The target is ApaG, a small protein from Gammaproteobacteria. The site, approached here by an antibody Fv, spans several β-strands and the loops beside them.

Target sequence: MSDYQIKVDIKTEYLPRQSEPRKQQYAFAYHIAIANQGSESAQLISRHWIIIDGNQARQEVKGQGVVGEQPLITPGETFRYSSGVILETEVGTMSGTYHMLSETGTPFDAPIPTFLLAIPNAVH

Starting design: VH: QITLKESGPTLVKPTQTLTLTCTVSGFSVSRYSVHWIRQPPGKALEWLGVIGVIGNTNYNAAFMSRLTITKDNSKNQVVLTMNNMDPVDTATYYCARFRYQQGDPSYWGQGTLVTVSS VL: DIQMTQSPSSLSASVGDRVTITCKASQDITLNLAWYQQKPGKAPKLLIYDAYYRMTGVPDRFSGSGYGTDFTFTISSLQPEDIATYFCQQAHSIARTFGQGTKLEIK

Here is the predicted structure of the unmutated complex.
Amino acid sequence: MSDYQIKVDIKTEYLPRQSEPRKQQYAFAYHIAIANQGSESAQLISRHWIIIDGNQARQEVKGQGVVGEQPLITPGETFRYSSGVILETEVGTMSGTYHMLSETGTPFDAPIPTFLLAIPNAVH
Amino acid sequence: QITLKESGPTLVKPTQTLTLTCTVSGFSVSRYSVHWIRQPPGKALEWLGVIGVIGNTNYNAAFMSRLTITKDNSKNQVVLTMNNMDPVDTATYYCARFRYQQGDPSYWGQGTLVTVSS
Amino acid sequence: DIQMTQSPSSLSASVGDRVTITCKASQDITLNLAWYQQKPGKAPKLLIYDAYYRMTGVPDRFSGSGYGTDFTFTISSLQPEDIATYFCQQAHSIARTFGQGTKLEIK
């Protein structure tokens, strides 16, 4: 894993209107900010998500880009997007990796820190 | 102000090659992807393809055998080339920049009608 | 490519009516669905992104919902200026595919 200066910040939101608790379907949005704090431009090529629910069930999601984009993020720029996930439990976590390509053609990984997904008042 | 404008021939004969140019102002094609979409008269929008910031392309599988998208960063232009035109390819052709990140609008050209007939 | 199936293909309603249009994706697109309005002779205009967020300046009577494969677009109280064709578009993948459209008329 190469050393790099991509900072990933995440905010989450429970979506009650998109959820069906009686069917064990709890929908969440996550709002991501990807900041390039380094000195070289970097392009996001693909993503790999690891999702763990409250029953320790593990899911993985891989795909090209994010929200239909493979953004080129220049030094000092922040790219922001939103997407979503459904859990079968009221709580869970997500973590993962963005696979990046530097301006000079060098591939590297940007880790996504683990973040919590929980409905309001699920963790007392 | 962001604008995209399609230009090129409005009438082509069957089997000919169509070339359309999208001239972009207000943003750089080196920083944002540009898409091509068409709409046959009275019918649905059809996504044709995209050229990305580093020149990488993705095409609709139905058209990929006869479709090429290129760009010139210095002229801020994106070019659609479609071979072997047929009367069913009669449509309004648009270039567009879709929503890039949260809160952004989409930007479309005004479109250009291309008629394919003998 | 992800296929989008939209229904109904046309719809006639009275001013003040609640109008509902649906889209179904051929695979899970999470919440990454857009709704466009297209008036005759014009390019499409983005109304709603990420299934339910309204663009700035879009009236409150327009709303969206759904997740995964099944999505709904609603006009809570139809106005005369809402005559248009409405399209869904998936924005989950790089290939941006559209629904077939719904032509809305005032009766």

Every structure and outcome here is computed, by comparing predicted interfaces, rather than measured. Numbering is sequential along each chain; binder residues carry VH or VL, and unprefixed residues belong to the target.

At the start, VH Y100 rests against E69, P71 and F79, while VL Y67 lies along G84 to I86. Salt bridges join VH R31 to E77 and VL R96 to E69. Each variant is made from the best design so far, the template, and compared with it.

Is binding to the target preserved in the variant with VH S30P and VL Y53F?

Prediction: Yes, essentially preserved. Without its hydroxyl, VL F53 gives up a hydrogen bond to E13 and leans on L15, so that bond looks dispensable. VH position 30 makes no lasting contact as either residue. The template stays.

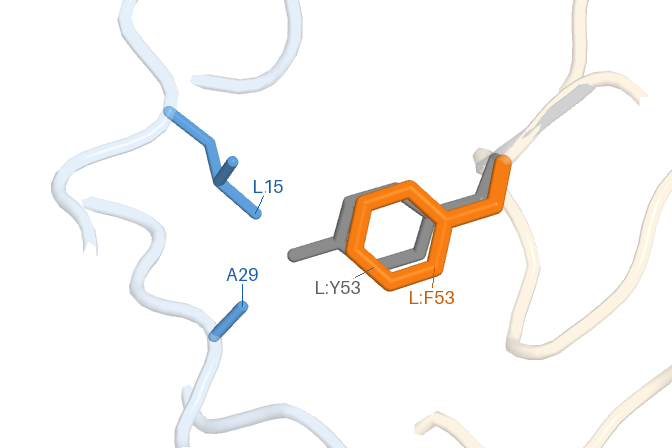
VL Y53F near target L15 and A29, with the old binder overlaid on the new pose, the old side chain gray, the new one orange and target residues blue. The close-ups each come from a single predicted structure, whose polar contacts are dashed; the discussion ignores those that don't recur across predictions.

How do VH R31T and VL R96N rate as modifications to binding?

Prediction: Harmful, most likely. Both salt bridges disappear, and VL N96 only grazes G68, whose backbone the arginine hydrogen-bonded. Short neutral side chains probably serve these acidic patches poorly, though we cannot say which loss matters more. Neither is kept.

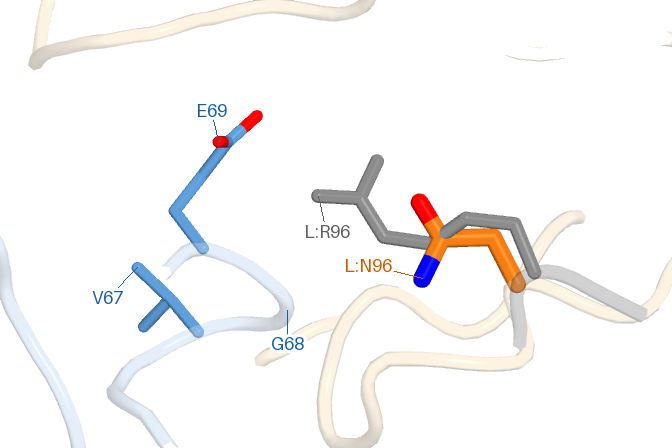
VL R96N beside target V67, G68 and E69.

Imagine a variant that differs from the template only by VH Q101Y and VL T30D. How would its affinity compare?

Prediction: Far lower affinity. In the template, VH Q101 lies against F79 and R80 and hydrogen-bonds to the R80 backbone, while VL T30 bonds to S83. The variant cannot be placed reliably on the target, so there are no new contacts to explain the drop. It is set aside.

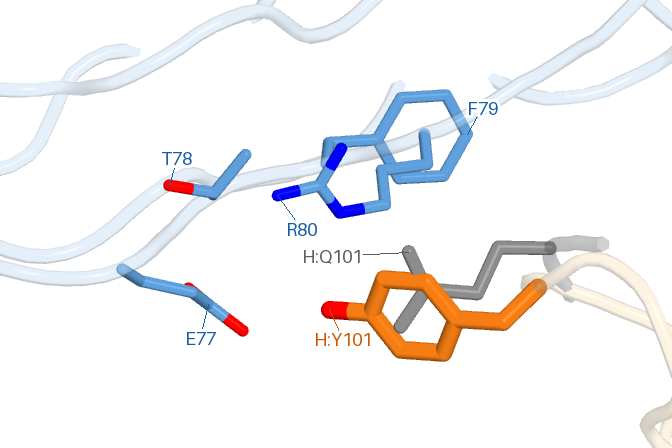
VH Q101Y near target E77 to R80, with the variant overlaid on the template's pose.

Does binding survive VH V53A together with VH I54L?

Prediction: It survives and improves greatly. VH A53 keeps the valine's contact with L72. Where isoleucine only brushed Q43, VH L54 nestles against Q43, L72 and E103, perhaps because leucine branches farther from the backbone. Hydrogen bonds also form from VH N56 to Q43 and from VH Y100 to the L72 backbone, although some VL contacts lapse. The pair shares the credit and enters the template.

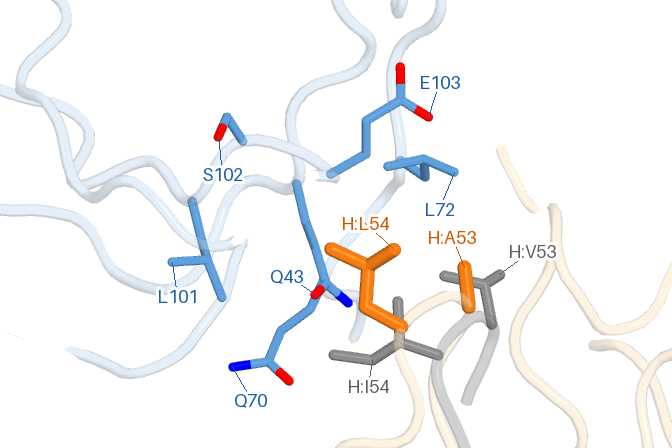
VH I54L and VH V53A among target Q43, Q70, L72 and L101 to E103.

How should we rate VH Q102P with VL A91Y?

Prediction: Beneficial, most likely. Proline, which has no backbone NH, trades a backbone hydrogen bond with R80 for packing against R80 and Y81. VL Y91 retains the alanine's backbone bond with G68 and adds contact with V67. The extra packing plausibly outweighs the lost hydrogen bonding, and both mutations are carried forward.

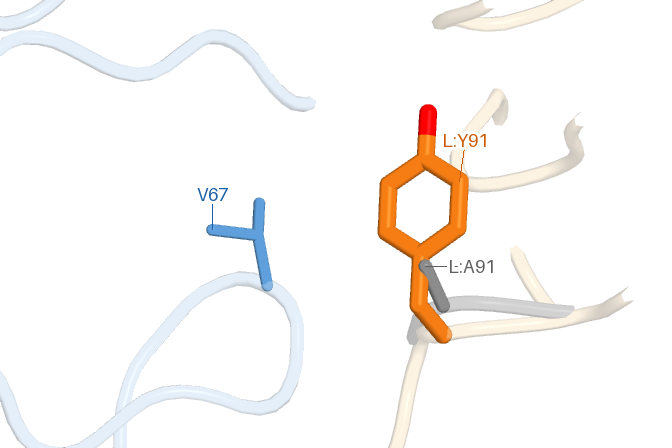
VL A91Y next to target V67.

Suppose the template takes on just VH Y100F and VL L31D. What happens to affinity?

Prediction: It falls sharply. VH F100 still meets P71 and F79 and adds E69, while VL D31 sits on S83 as leucine did. Elsewhere, VH Q101 and VL T30 lose their hydrogen bonds. Partly burying the aspartate's charge may be costly, but the missing hydroxyl could also contribute. The template stands.

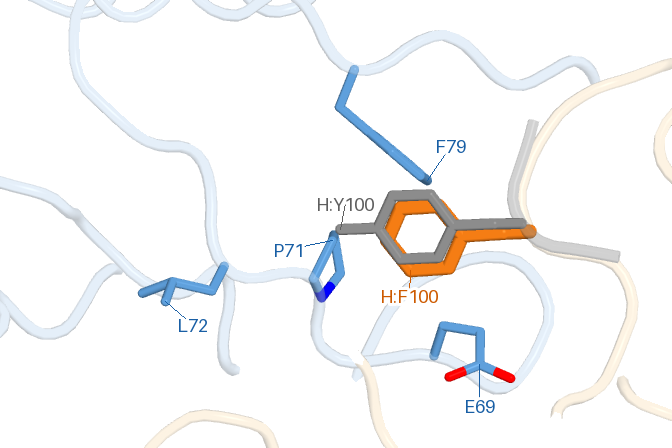
VH Y100F among target E69, P71, L72 and F79.

Is binding preserved when VL L31D comes with VL R96K?

Prediction: No, it is greatly reduced. The contacts hardly explain this: lysine keeps the E69 salt bridge and G68 hydrogen bond, losing only packing, and aspartate gains hydrogen bonds to S83 and the G84 backbone. VL L31D is the common suspect in this drop and the previous one, perhaps because stripping water from a carboxylate costs more than such bonds repay. Neither mutation stays.

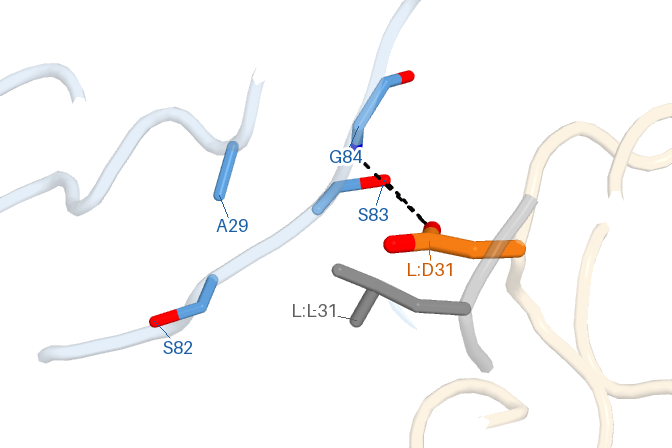
VL L31D near target A29 and S82 to G84.

What is the verdict on VH L54V with VH Y100L?

Prediction: Harmful, most likely. VH V54 holds L72 but no longer reaches Q43 or E103, and VH L100 keeps F79 while exchanging P71 for E69. The smaller side chains probably fill their sites less well, and both are dropped.

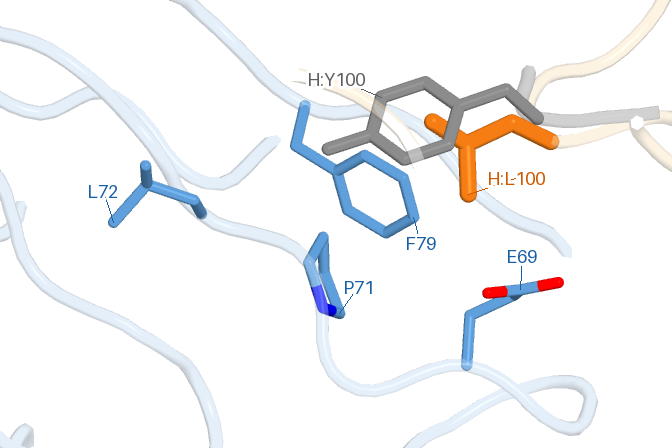
VH Y100L with target E69, P71, L72 and F79.

Picture the template with only VH L54I and VL Y52T changed. How would affinity compare?

Prediction: Comparable, roughly unchanged. VH I54 contacts Q43 and L72 but loses E103, and VL T52 merely skims Q18, where tyrosine rested. Since isoleucine is tolerated here, we should hesitate to credit the earlier large gain to leucine alone. The template is unchanged.

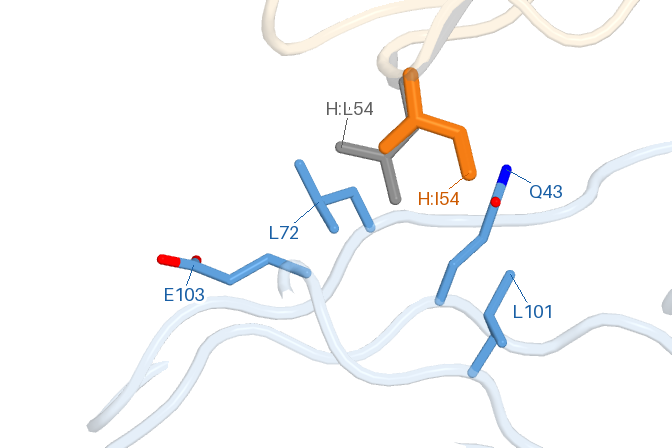
VH L54I beside target Q43, L72, L101 and E103.

Is binding preserved in the variant with VH Y100W and VL Y53L?

Prediction: Yes, essentially preserved. Tryptophan covers P71 and F79 as tyrosine did and also meets E69, suggesting room for another large aromatic ring. VL L53 loses only glancing contacts with E13 and H31. The template remains.

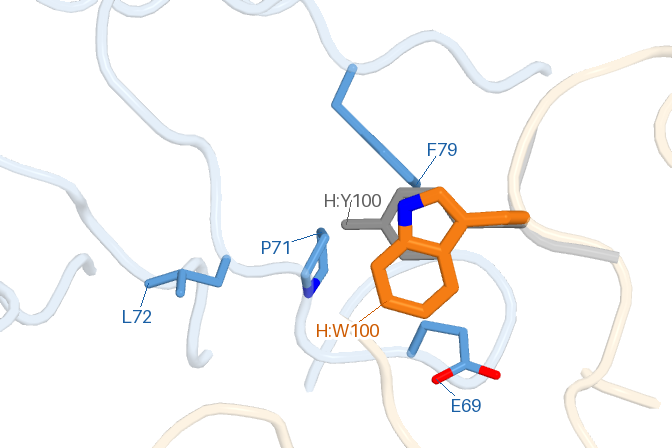
VH Y100W near target E69, P71, L72 and F79.

How do VH R99I and VH Y100N rate?

Prediction: Harmful, most likely. VH position 99 stays at the fringe of E69 either way. VH N100 scarcely reaches P71 and F79, and VH Q101 loses its bond to the R80 backbone. A small polar amide is probably a poor partner for those nonpolar rings. The pair is discarded.

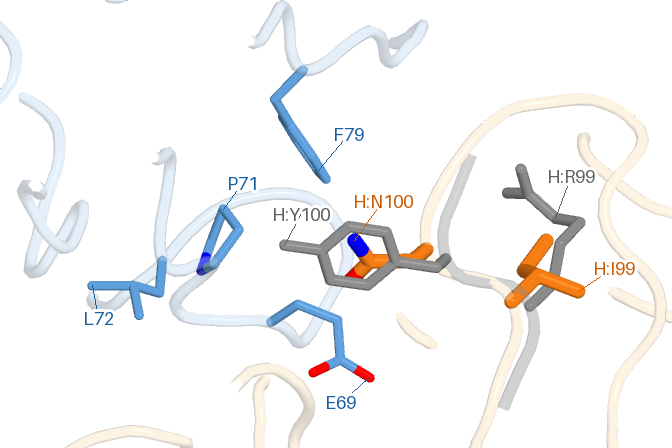
VH Y100N and VH R99I with target E69, P71, L72 and F79.

Imagine adding only VH N56L and VL I94E. Where would affinity stand?

Prediction: Lower than the template's. Leucine cannot make the asparagine's hydrogen bonds to Q43 and Q70, and glutamate loses the isoleucine's close fit against Q64, G68 and Q70. Either loss could account for the decline, and neither mutation is retained.

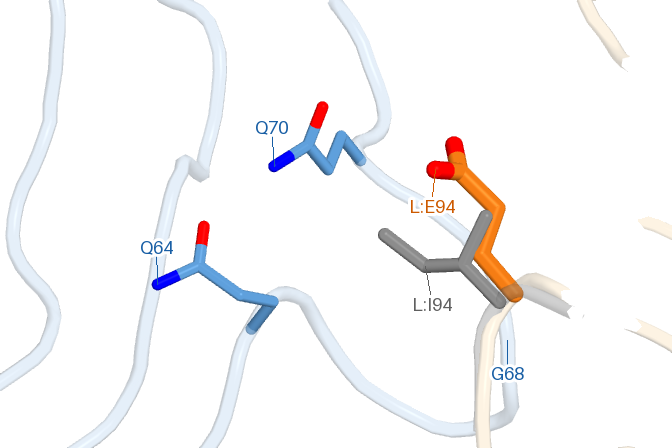
VL I94E near target Q64, G68 and Q70.

Does binding hold up under VH L54Y and VL I94S?

Prediction: No, it is reduced. VH Y54 keeps the leucine's partners, Q43, L72 and E103, whereas VL S94 makes only faint contact with Q64 and G68. Lost packing at VL position 94 again seems a likely cause, though it is not isolated. The template stays.

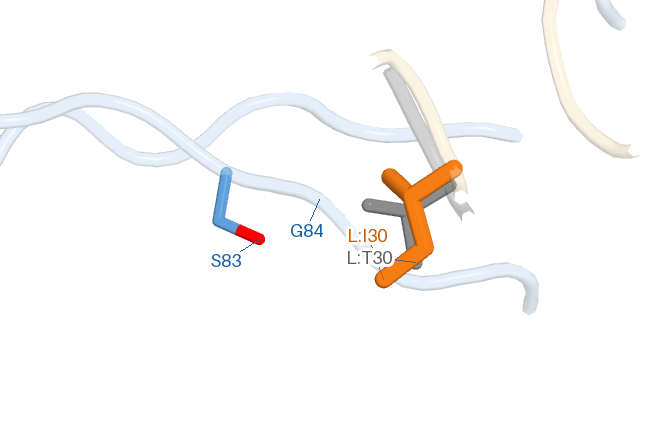
VH L54Y among target S41 to Q43, L72 and L101 to E103.

How would you rate VL T30I with VL Y52A?

Prediction: Neutral, most likely. VL I30 stays against G84 but cannot hydrogen-bond to S83, and VL A52 lets go of Q18. Neither contact appears essential, although a new bond from VL Y67 to the F28 backbone may compensate. Nothing is carried forward.

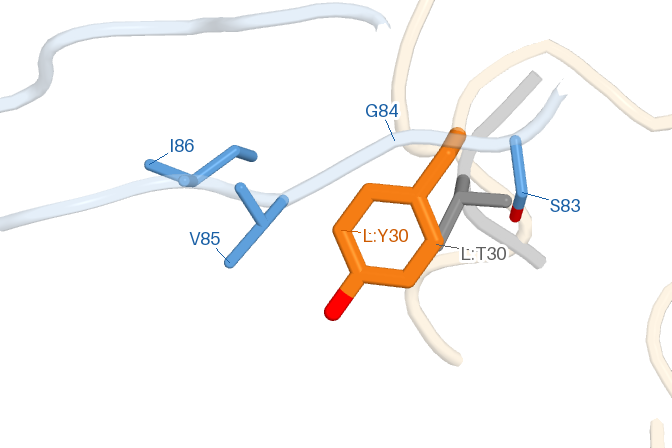
VL T30I beside target S83 and G84.

Consider a variant differing only by VL T30Y and VL R96L. How would its affinity compare?

Prediction: Roughly unchanged. VL L96 forfeits the E69 salt bridge and G68 hydrogen bond, while VL Y30 gives up S83 and spreads across G84, V85 and I86. That broader packing, or new hydrogen bonds such as VH H35 to E69, may offset the arginine's loss. We keep the template.

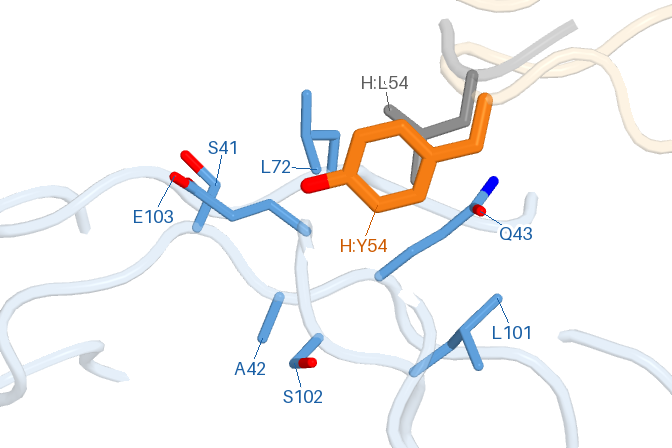
VL T30Y along target S83 to I86.

Is binding preserved with VL N32H and VL Y52S?

Prediction: Preserved and improved. Where asparagine made only marginal contact, VL H32 presses against V67 and S83 and hydrogen-bonds to S83 and the S82 backbone. VL S52 loses contact with Q18. Histidine, a ring able both to pack and to hydrogen-bond, looks the likelier contributor, but the mutations are tested together and both join the template.

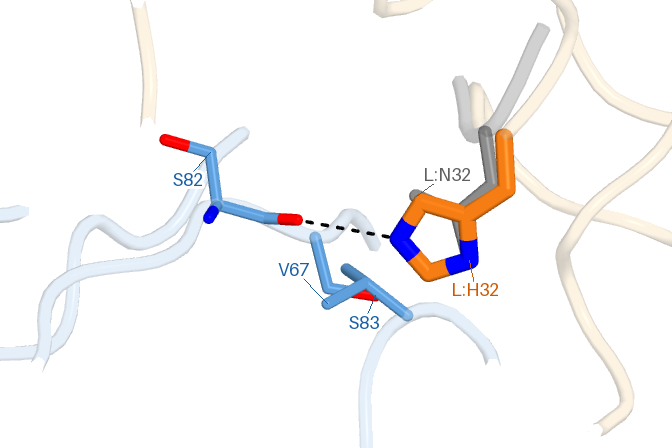
VL N32H with target V67, S82 and S83.

How do VH Q101W and VL L31H rate as modifications?

Prediction: Harmful, most likely. VH W101 keeps F79 and reaches E77 but loses the hydrogen bond to the R80 backbone. VL H31 adds S82 to its contact with S83, while neighbouring VL H32 loses its bond to S83. Added bulk apparently fails to repay those hydrogen bonds, and the template stands.

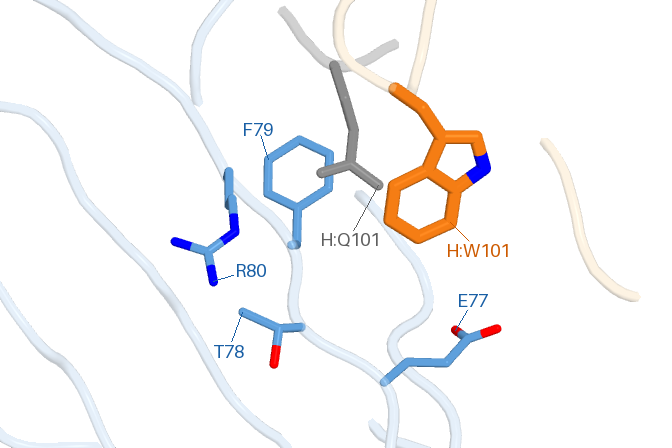
VH Q101W alongside target E77 to R80.

The best design overall carries VH V53A, VH I54L, VH Q102P, VL N32H, VL Y52S and VL A91Y. It ranks far above the start, with a confidently predicted interface.

Final design: VH: QITLKESGPTLVKPTQTLTLTCTVSGFSVSRYSVHWIRQPPGKALEWLGVIGALGNTNYNAAFMSRLTITKDNSKNQVVLTMNNMDPVDTATYYCARFRYQPGDPSYWGQGTLVTVSS VL: DIQMTQSPSSLSASVGDRVTITCKASQDITLHLAWYQQKPGKAPKLLIYDASYRMTGVPDRFSGSGYGTDFTFTISSLQPEDIATYFCQQYHSIARTFGQGTKLEIK

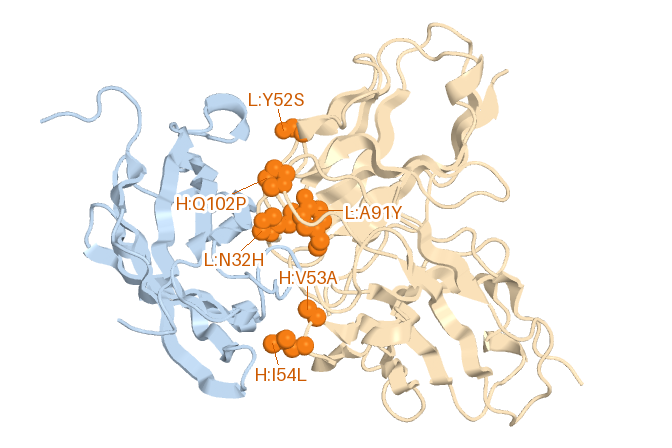
The whole final complex, with the target pale blue, the binder pale orange and side chains that differ from the start as orange spheres.

So what does ApaG want from a binder? On the heavy chain, the predictions favor small VH A53 paired with aliphatic VH L54 over L72, and a large aromatic at VH position 100 against P71 and F79. Polar side chains flank these: VH N56 at Q43 and Q70, VH Q101 at the R80 backbone, and positive VH R31 at E77. VH P102 adds packing on R80.

On the light chain, they favor rings around V67, supplied by VL H32 and VL Y91, with hydrophobic VL L31 on S83 and VL I94 across Q64, G68 and Q70. Framework residue VL Y67, never varied, lines G84 to I86. VL R96 pairs with E69, though its loss is tolerated in one combination, and VL positions 52 and 53 appear permissive.

The predictions disfavor variants with acidic residues at VL positions 30, 31 or 94, smaller side chains at VH position 100 or VL position 94, or bulky aromatics at VH position 101. Because every mutation comes with a partner, each of these preferences remains an inference.